Mutational analysis of a nanobody designed against a Bradyrhizobium DNA ligase

The target is an ATP-dependent DNA ligase from Bradyrhizobium, and the sequence used may represent a single domain of the enzyme. The site comprises a helix bearing both acidic and hydrophobic side chains, together with neighboring loop and strand residues.

Target sequence: MAKLAPVGPDWVYEIKHDGYRLMVRKHDDRVRVFTRRGADWTARFPRIIQAARKIKATSFLLDGEGIVYDGKGMPNFALLHSREYDNEVSLCAFDLLELAGTEVRKQPLDERKSLLADLLMKVKDGVEFNEHIEGAGPMIFEHACKLGHEGIVAKRKDLPYESGRSRRWLKIKNPHSPAAKRVEDGSF

Starting nanobody (VHH) sequence: QVQLVESGGGMVQPGGSLRLSCAASGFIFKFFDMSWVRRAPGKGPEWVSYIRGLDGTTDYADSVKGRFTISRDNAKNTLYLQMNSLKPEDTALYYCARARRYRGGFIYDIWGQGTQVTVSS

All structures are computed, and the changes in binding are predictions drawn from them that no experiment has checked. Residues are numbered sequentially along each chain, without an antibody numbering scheme. Each design is made from and compared with the current lead, initially the starting nanobody, and all mutations are in the binder.

Design 1. Arg52Tyr in CDR2 and Arg98Gly in CDR3 replace arginines that form salt bridges with target Asp118 and Glu111, respectively. Predicted affinity decreases. The variant has no reliably modeled binding position, plausibly because it loses charge pairing along the acidic helix, although the mutations cannot be assessed separately here.

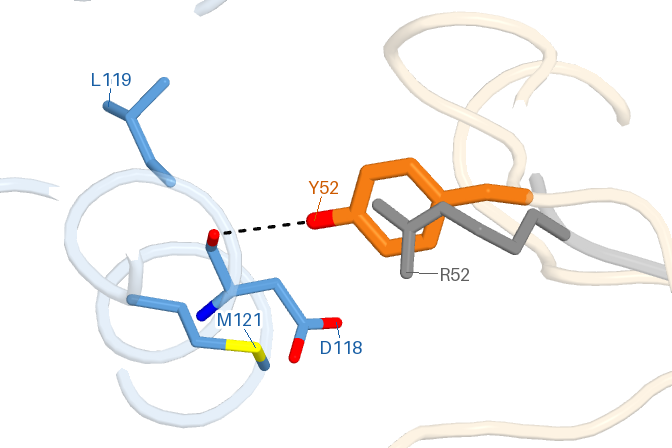
Arg52Tyr near target Asp118, Leu119 and Met121, with the old side chain in gray, the new one in orange and target residues in blue. The close-ups each come from a single predicted structure, whose polar contacts are dashed; the text follows the consensus of the predictions, so the two can differ.

Design 2. Phe31Lys changes a CDR1 residue whose ring rests against target Leu99, Thr102, Val104 and Leu115. The mutation is predicted to impair binding. The resulting interface is uncertain, but a charged amine is probably a poor match for this largely nonpolar patch.

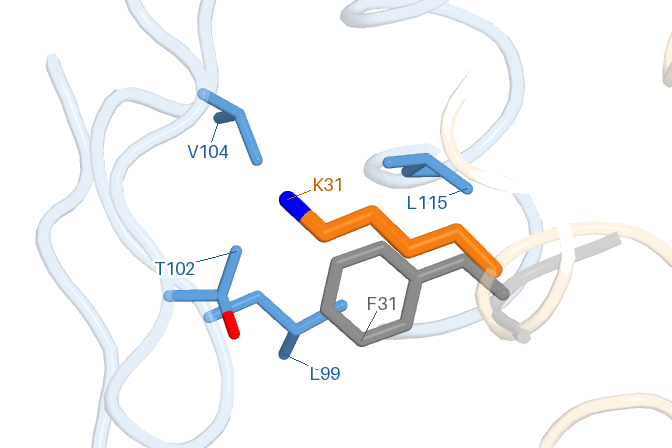
Phe31Lys overlaid on the earlier pose, beside target Leu99, Thr102, Val104 and Leu115.

Design 3. Phe32Tyr in CDR1 is combined with Tyr102Ser in CDR3. In the current lead, Phe32 lies against target Glu111 and Leu115, while Tyr102 only grazes target Ala117 and Glu131. The pair is predicted to destabilize the complex, and no dependable arrangement emerges. Burying a hydroxyl near Leu115 may be costly, or the ring at binder position 102 may help to shape CDR3.

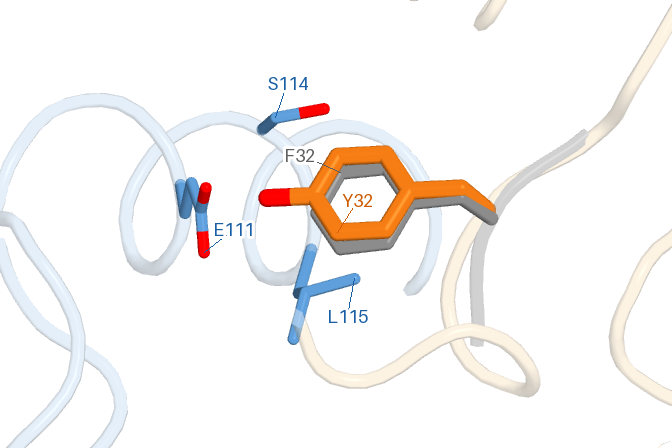
Phe32Tyr overlaid on the earlier pose, beside target Glu111, Ser114 and Leu115.

Design 4. Arg52Glu reverses the charge that pairs with target Asp118, and Arg103Gly alters a CDR3 residue that holds target Glu131 through a salt bridge and a backbone hydrogen bond. This design is predicted to bind worse. It cannot be placed on the target with confidence. Repulsion between binder Glu52 and target Asp118 is a reasonable explanation, but neither mutation is isolated.

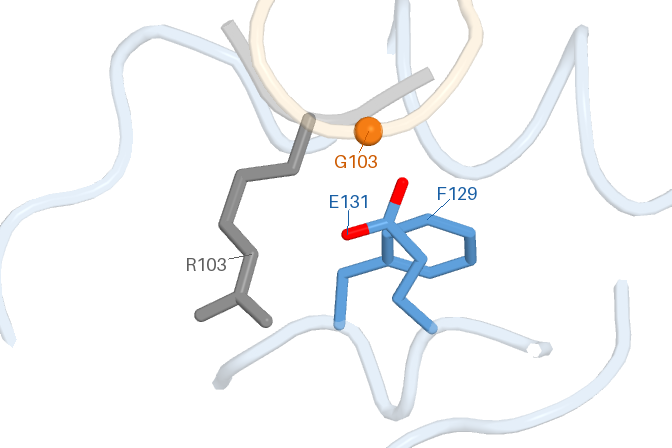
Arg103Gly overlaid on the earlier pose, beside target Phe129 and Glu131.

Design 5. Phe32Arg replaces the ring that meets target Glu111 and Leu115. Alongside it, Arg100His changes a CDR3 arginine that lies against target Asp110 and Ser114 and forms a salt bridge with Glu134. The combination is predicted to be damaging, and its contacts are unresolved. Lost nonpolar contact with Leu115, a poor fit of the histidine, or both could be responsible.

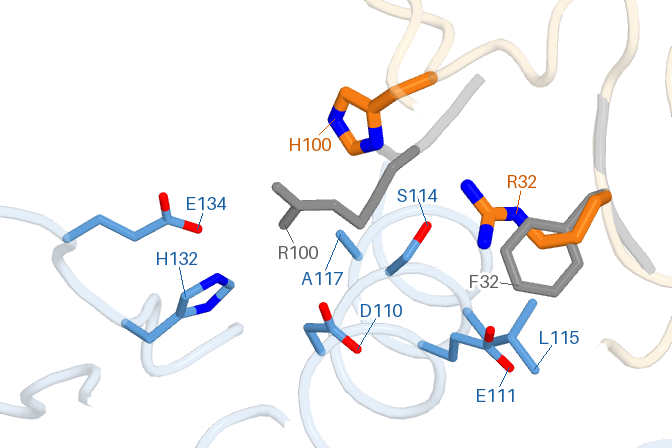
Arg100His and Phe32Arg overlaid on the earlier pose, near target Asp110, Glu111, Ser114, Leu115 and Glu134.

Design 6. Lys30Tyr substitutes an aromatic ring for the CDR1 lysine that hydrogen bonds to target Thr102. Predicted affinity decreases, and the binding geometry becomes uncertain. The bulkier, less flexible tyrosine may be unable to reproduce that bond to the target loop.

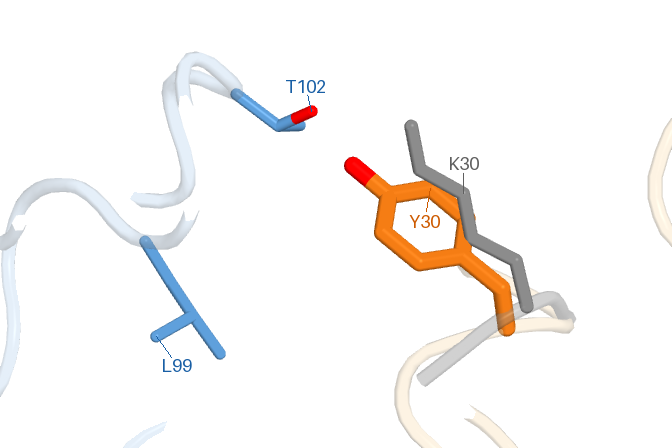
Lys30Tyr overlaid on the earlier pose, beside target Leu99 and Thr102.

Design 7. Phe31Leu puts an aliphatic side chain in place of the ring that covers target Leu99, Thr102, Val104 and Leu115. The change is predicted to impair binding. No trustworthy interface is obtained. Taken with design 2, this suggests that hydrophobicity alone is insufficient and that the patch favors the size or flat shape of phenylalanine.

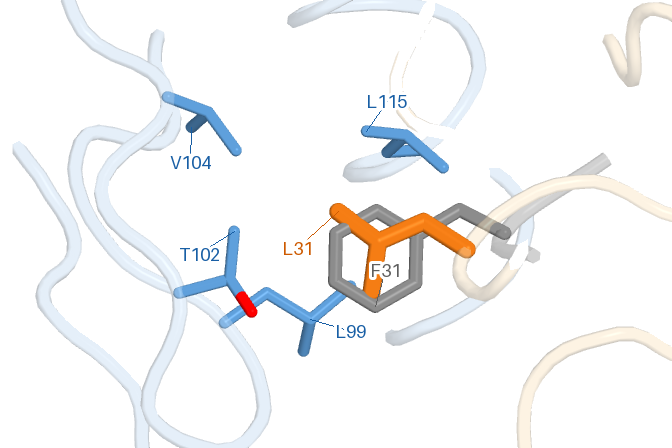
Phe31Leu with target Leu99, Thr102, Val104 and Leu115.

Design 8. Arg100Ile exchanges the arginine contacting target Asp110, Ser114 and Glu134 for a branched, nonpolar residue. The variant is predicted to bind worse, with no well-defined placement. Isoleucine cannot form the salt bridge, and its short side chain, branched close to the backbone, may also lie poorly along the helix.

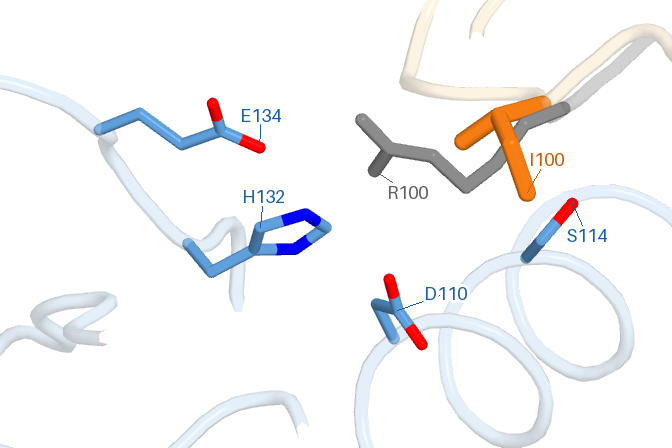
Arg100Ile with target Asp110, Ser114, His132 and Glu134.

Design 9. Leu54Tyr enlarges a CDR2 residue that makes only glancing contact with target Leu99 and Asp118. The mutation is predicted to destabilize the complex. The new contacts cannot be assigned, and the sparse original ones do not explain the result, although room for a ring may be limited.

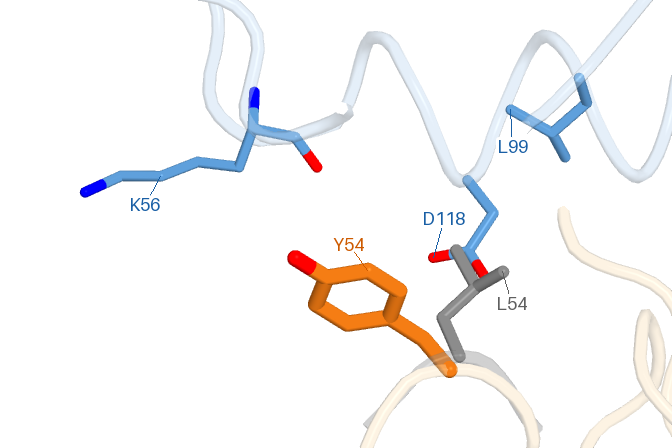
Leu54Tyr overlaid on the earlier pose, beside target Lys56, Leu99 and Asp118.

Design 10. Leu54Glu places a carboxylate at the same position, where leucine lightly brushes target Leu99 and Asp118. This mutation is predicted to be damaging. The model leaves the nanobody's position in doubt, but an additional negative charge near Asp118 is likely to be unfavorable.

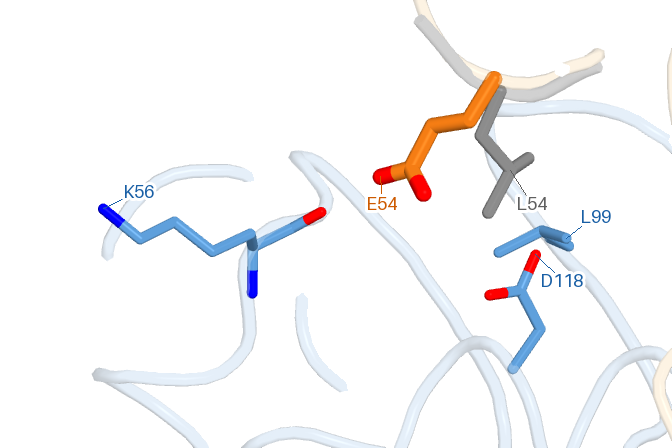
Leu54Glu overlaid on the earlier pose, beside target Lys56, Leu99 and Asp118.

Design 11. Arg101His and Arg103Lys both alter CDR3. Arg101 makes a backbone hydrogen bond to target Ser114 and lies against Asp118 in a salt bridge, while Arg103 has its backbone hydrogen bond and salt bridge to target Glu131. Predicted affinity increases, and this design becomes the current lead. His101 retains the backbone bond and fits against both Ser114 and Asp118, whereas Lys103 exchanges the Glu131 interactions for contact with target Ile133. Closer packing may outweigh the lost salt bridges, though neither mutation can be credited alone.

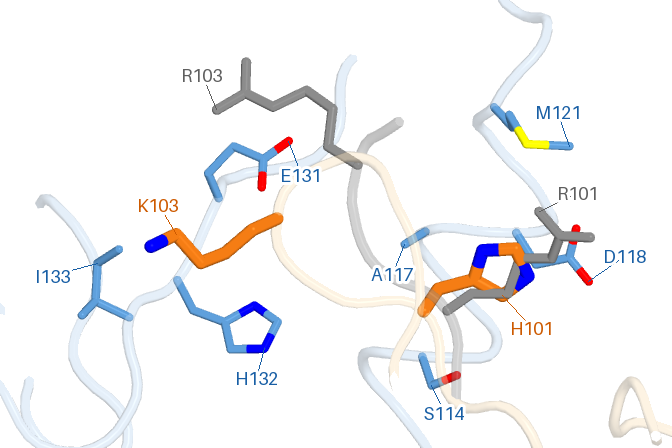
Arg101His and Arg103Lys with target Ser114, Asp118, Glu131 and Ile133.

Design 12. Lys103Asp reverses the charge of the residue now resting on target Ile133. The variant is predicted to bind worse than the current lead. Asp103 contacts target Phe129 and makes a backbone hydrogen bond to Glu131, but it also brings its carboxylate close to that of Glu131. The resulting repulsion probably contributes, as may the loss of packing between binder Leu54 and target Asp118.

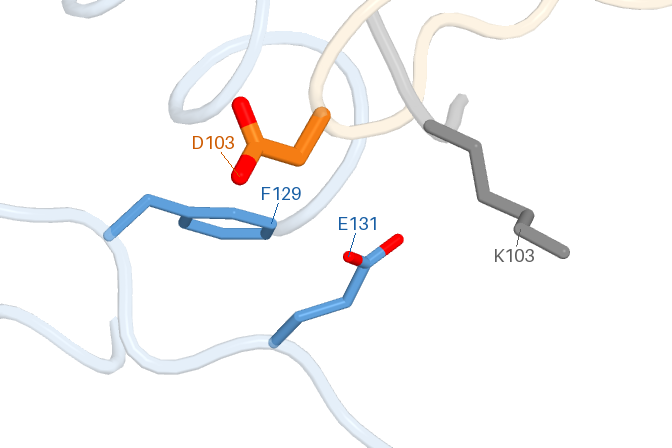
Lys103Asp beside target Phe129 and Glu131, with the earlier binder overlaid on the new pose.

Design 13. Arg52Tyr, this time alone, replaces the CDR2 arginine paired with target Asp118. Predicted affinity decreases sharply. Tyr52 makes no persistent contact with the target, which points to the salt bridge as a major support of the interface, perhaps especially now that binder position 101 no longer supplies one to Asp118.

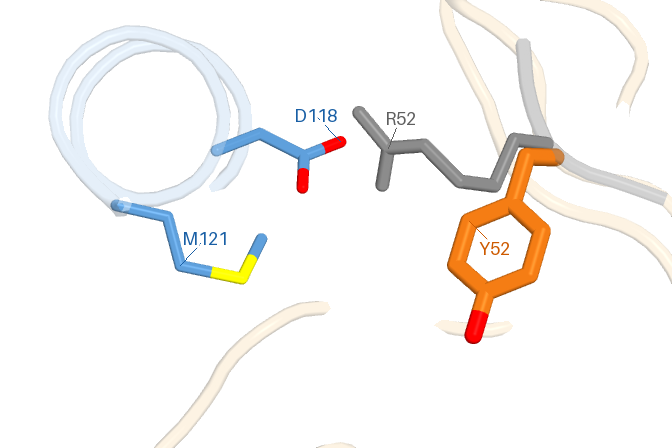
Arg52Tyr with target Asp118 and Met121.

Design 14. Asp33Ser replaces a CDR1 carboxylate lying close to the like-charged target Asp118. The mutation is predicted to improve binding and is carried forward in the current lead. Ser33 itself scarcely contacts Asp118, but binder Arg52 gains a hydrogen bond to the backbone of that residue, and binder Leu54 now reaches target Leu119. Relief of charge repulsion probably allows CDR2 to settle more closely against the helix.

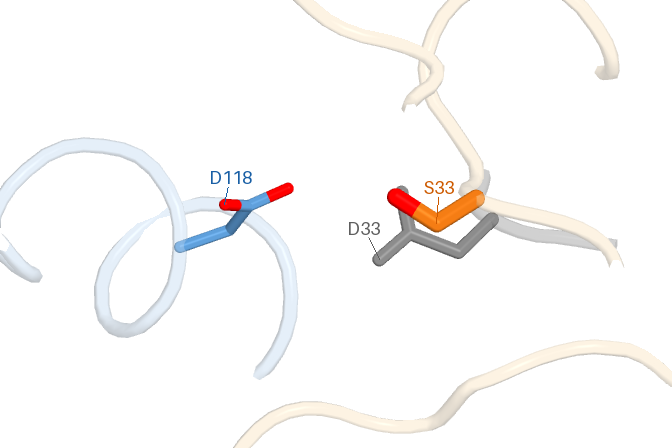
Asp33Ser with target Asp118.

Design 15. Arg52Asn is combined with Lys103Gly. In the current lead, Arg52 engages both the carboxylate and the backbone of target Asp118, and Lys103 makes a backbone hydrogen bond to target Glu131. The pair is predicted to impair binding severely. Asn52 has no lasting target contact and Gly103 only skims Glu131, although binder Tyr102 gains packing against target His132 and Glu134 and a hydrogen bond to the Glu134 backbone. In light of design 13, loss of the arginine is the likelier cause.

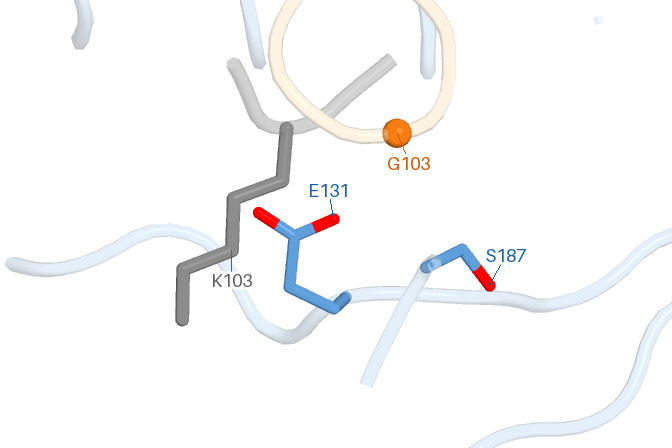
Lys103Gly beside target Glu131 and Ser187, with the earlier binder overlaid on the new pose.

Design 16. Arg100Met is combined with Lys103Gly. In the current lead, Arg100 has only marginal contact with target Ser114 and Glu134, while Lys103 makes its backbone hydrogen bond to target Glu131. The pair is predicted to stabilize the complex, and both mutations enter the current lead. Met100 lies along target Asp110, Glu111 and Ser114, and Gly103 preserves the backbone bond without a side chain. Flexible, unbranched methionine may follow the helix surface better than the isoleucine of design 8, but the backgrounds differ and its contribution is not separated from that of glycine.

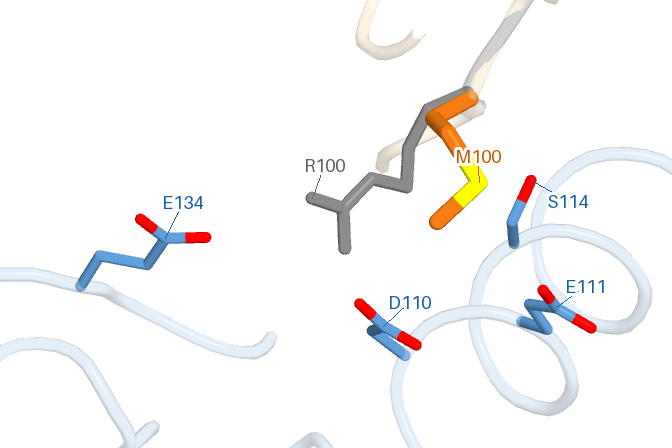
Arg100Met with target Asp110, Glu111, Ser114 and Glu134.

Design 17. Leu54Ile reshapes the CDR2 side chain seated against target Asp118 and Leu119, and Gly104Ser adds a side chain to a CDR3 residue in faint contact with target Glu131. Predicted affinity decreases. Ile54 keeps the same partners, but Ser104 makes no consistent contact and binder Gly103 loses its backbone hydrogen bond to Glu131. Serine may disfavor a loop conformation open to glycine, although an effect of the isoleucine cannot be excluded.

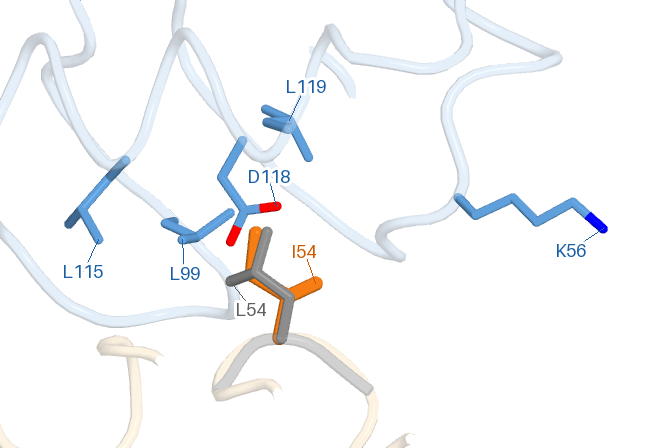
Leu54Ile with target Leu99, Leu115, Asp118 and Leu119.

Design 18. Arg52Val and Leu54Lys replace the CDR2 arginine bonded to target Asp118 and the leucine contacting target Asp118 and Leu119. This design is predicted to bind far worse. No credible binding geometry is found. A positive charge at position 54 apparently cannot stand in for Arg52, and it may also sacrifice nonpolar contact with Leu119.

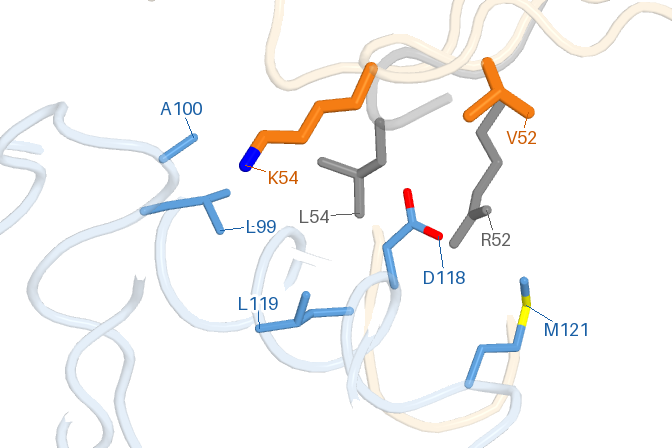
Leu54Lys and Arg52Val overlaid on the earlier pose, near target Leu99, Asp118, Leu119 and Met121.

Design 16 is the best of the series and is predicted to bind far better than the starting nanobody, with a confidently modeled interface. Relative to the start, it carries Asp33Ser, Arg100Met, Arg101His and Arg103Gly.

Final nanobody sequence: QVQLVESGGGMVQPGGSLRLSCAASGFIFKFFSMSWVRRAPGKGPEWVSYIRGLDGTTDYADSVKGRFTISRDNAKNTLYLQMNSLKPEDTALYYCARAMHYGGGFIYDIWGQGTQVTVSS

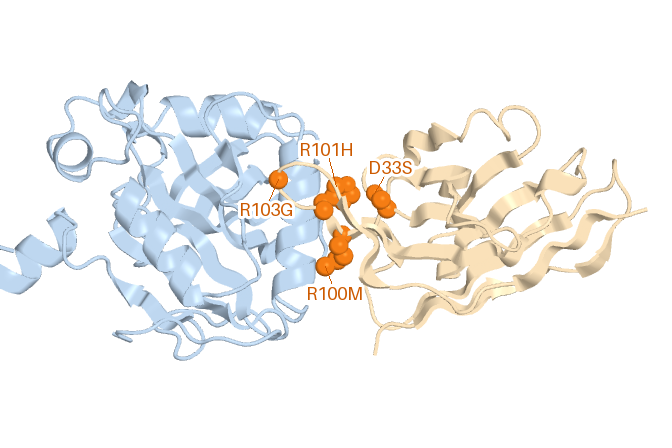
The whole final complex, with the target in pale blue, the binder in pale orange and side chains that differ from the start as orange spheres.

Overall, the predictions favor a binder that meets the acidic helix with precisely placed positive charge. The strongest case is binder Arg52, paired with target Asp118, since every design that replaces it is predicted to bind worse. Binder Arg98 similarly pairs with target Glu111, although it is never varied alone. Nonpolar contact comes from binder Phe31 on the patch formed by target Leu99, Val104 and Leu115, from Phe32 on target Leu115, and from Leu54 on target Leu119. Binder Lys30 adds a hydrogen bond to target Thr102.

In CDR3, the predictions favor close fit and backbone hydrogen bonding over retaining every salt bridge. Binder Met100 and His101 lie along the helix around target Ser114, and glycines at binder positions 103 and 104 are compatible with the backbone bond to target Glu131. A small neutral residue, serine, is preferred to aspartate at binder position 33. The predictions argue against acidic side chains facing target Asp118 or Glu131, leucine or lysine at binder position 31, tyrosine at positions 30, 52 or 54, and isoleucine at position 100.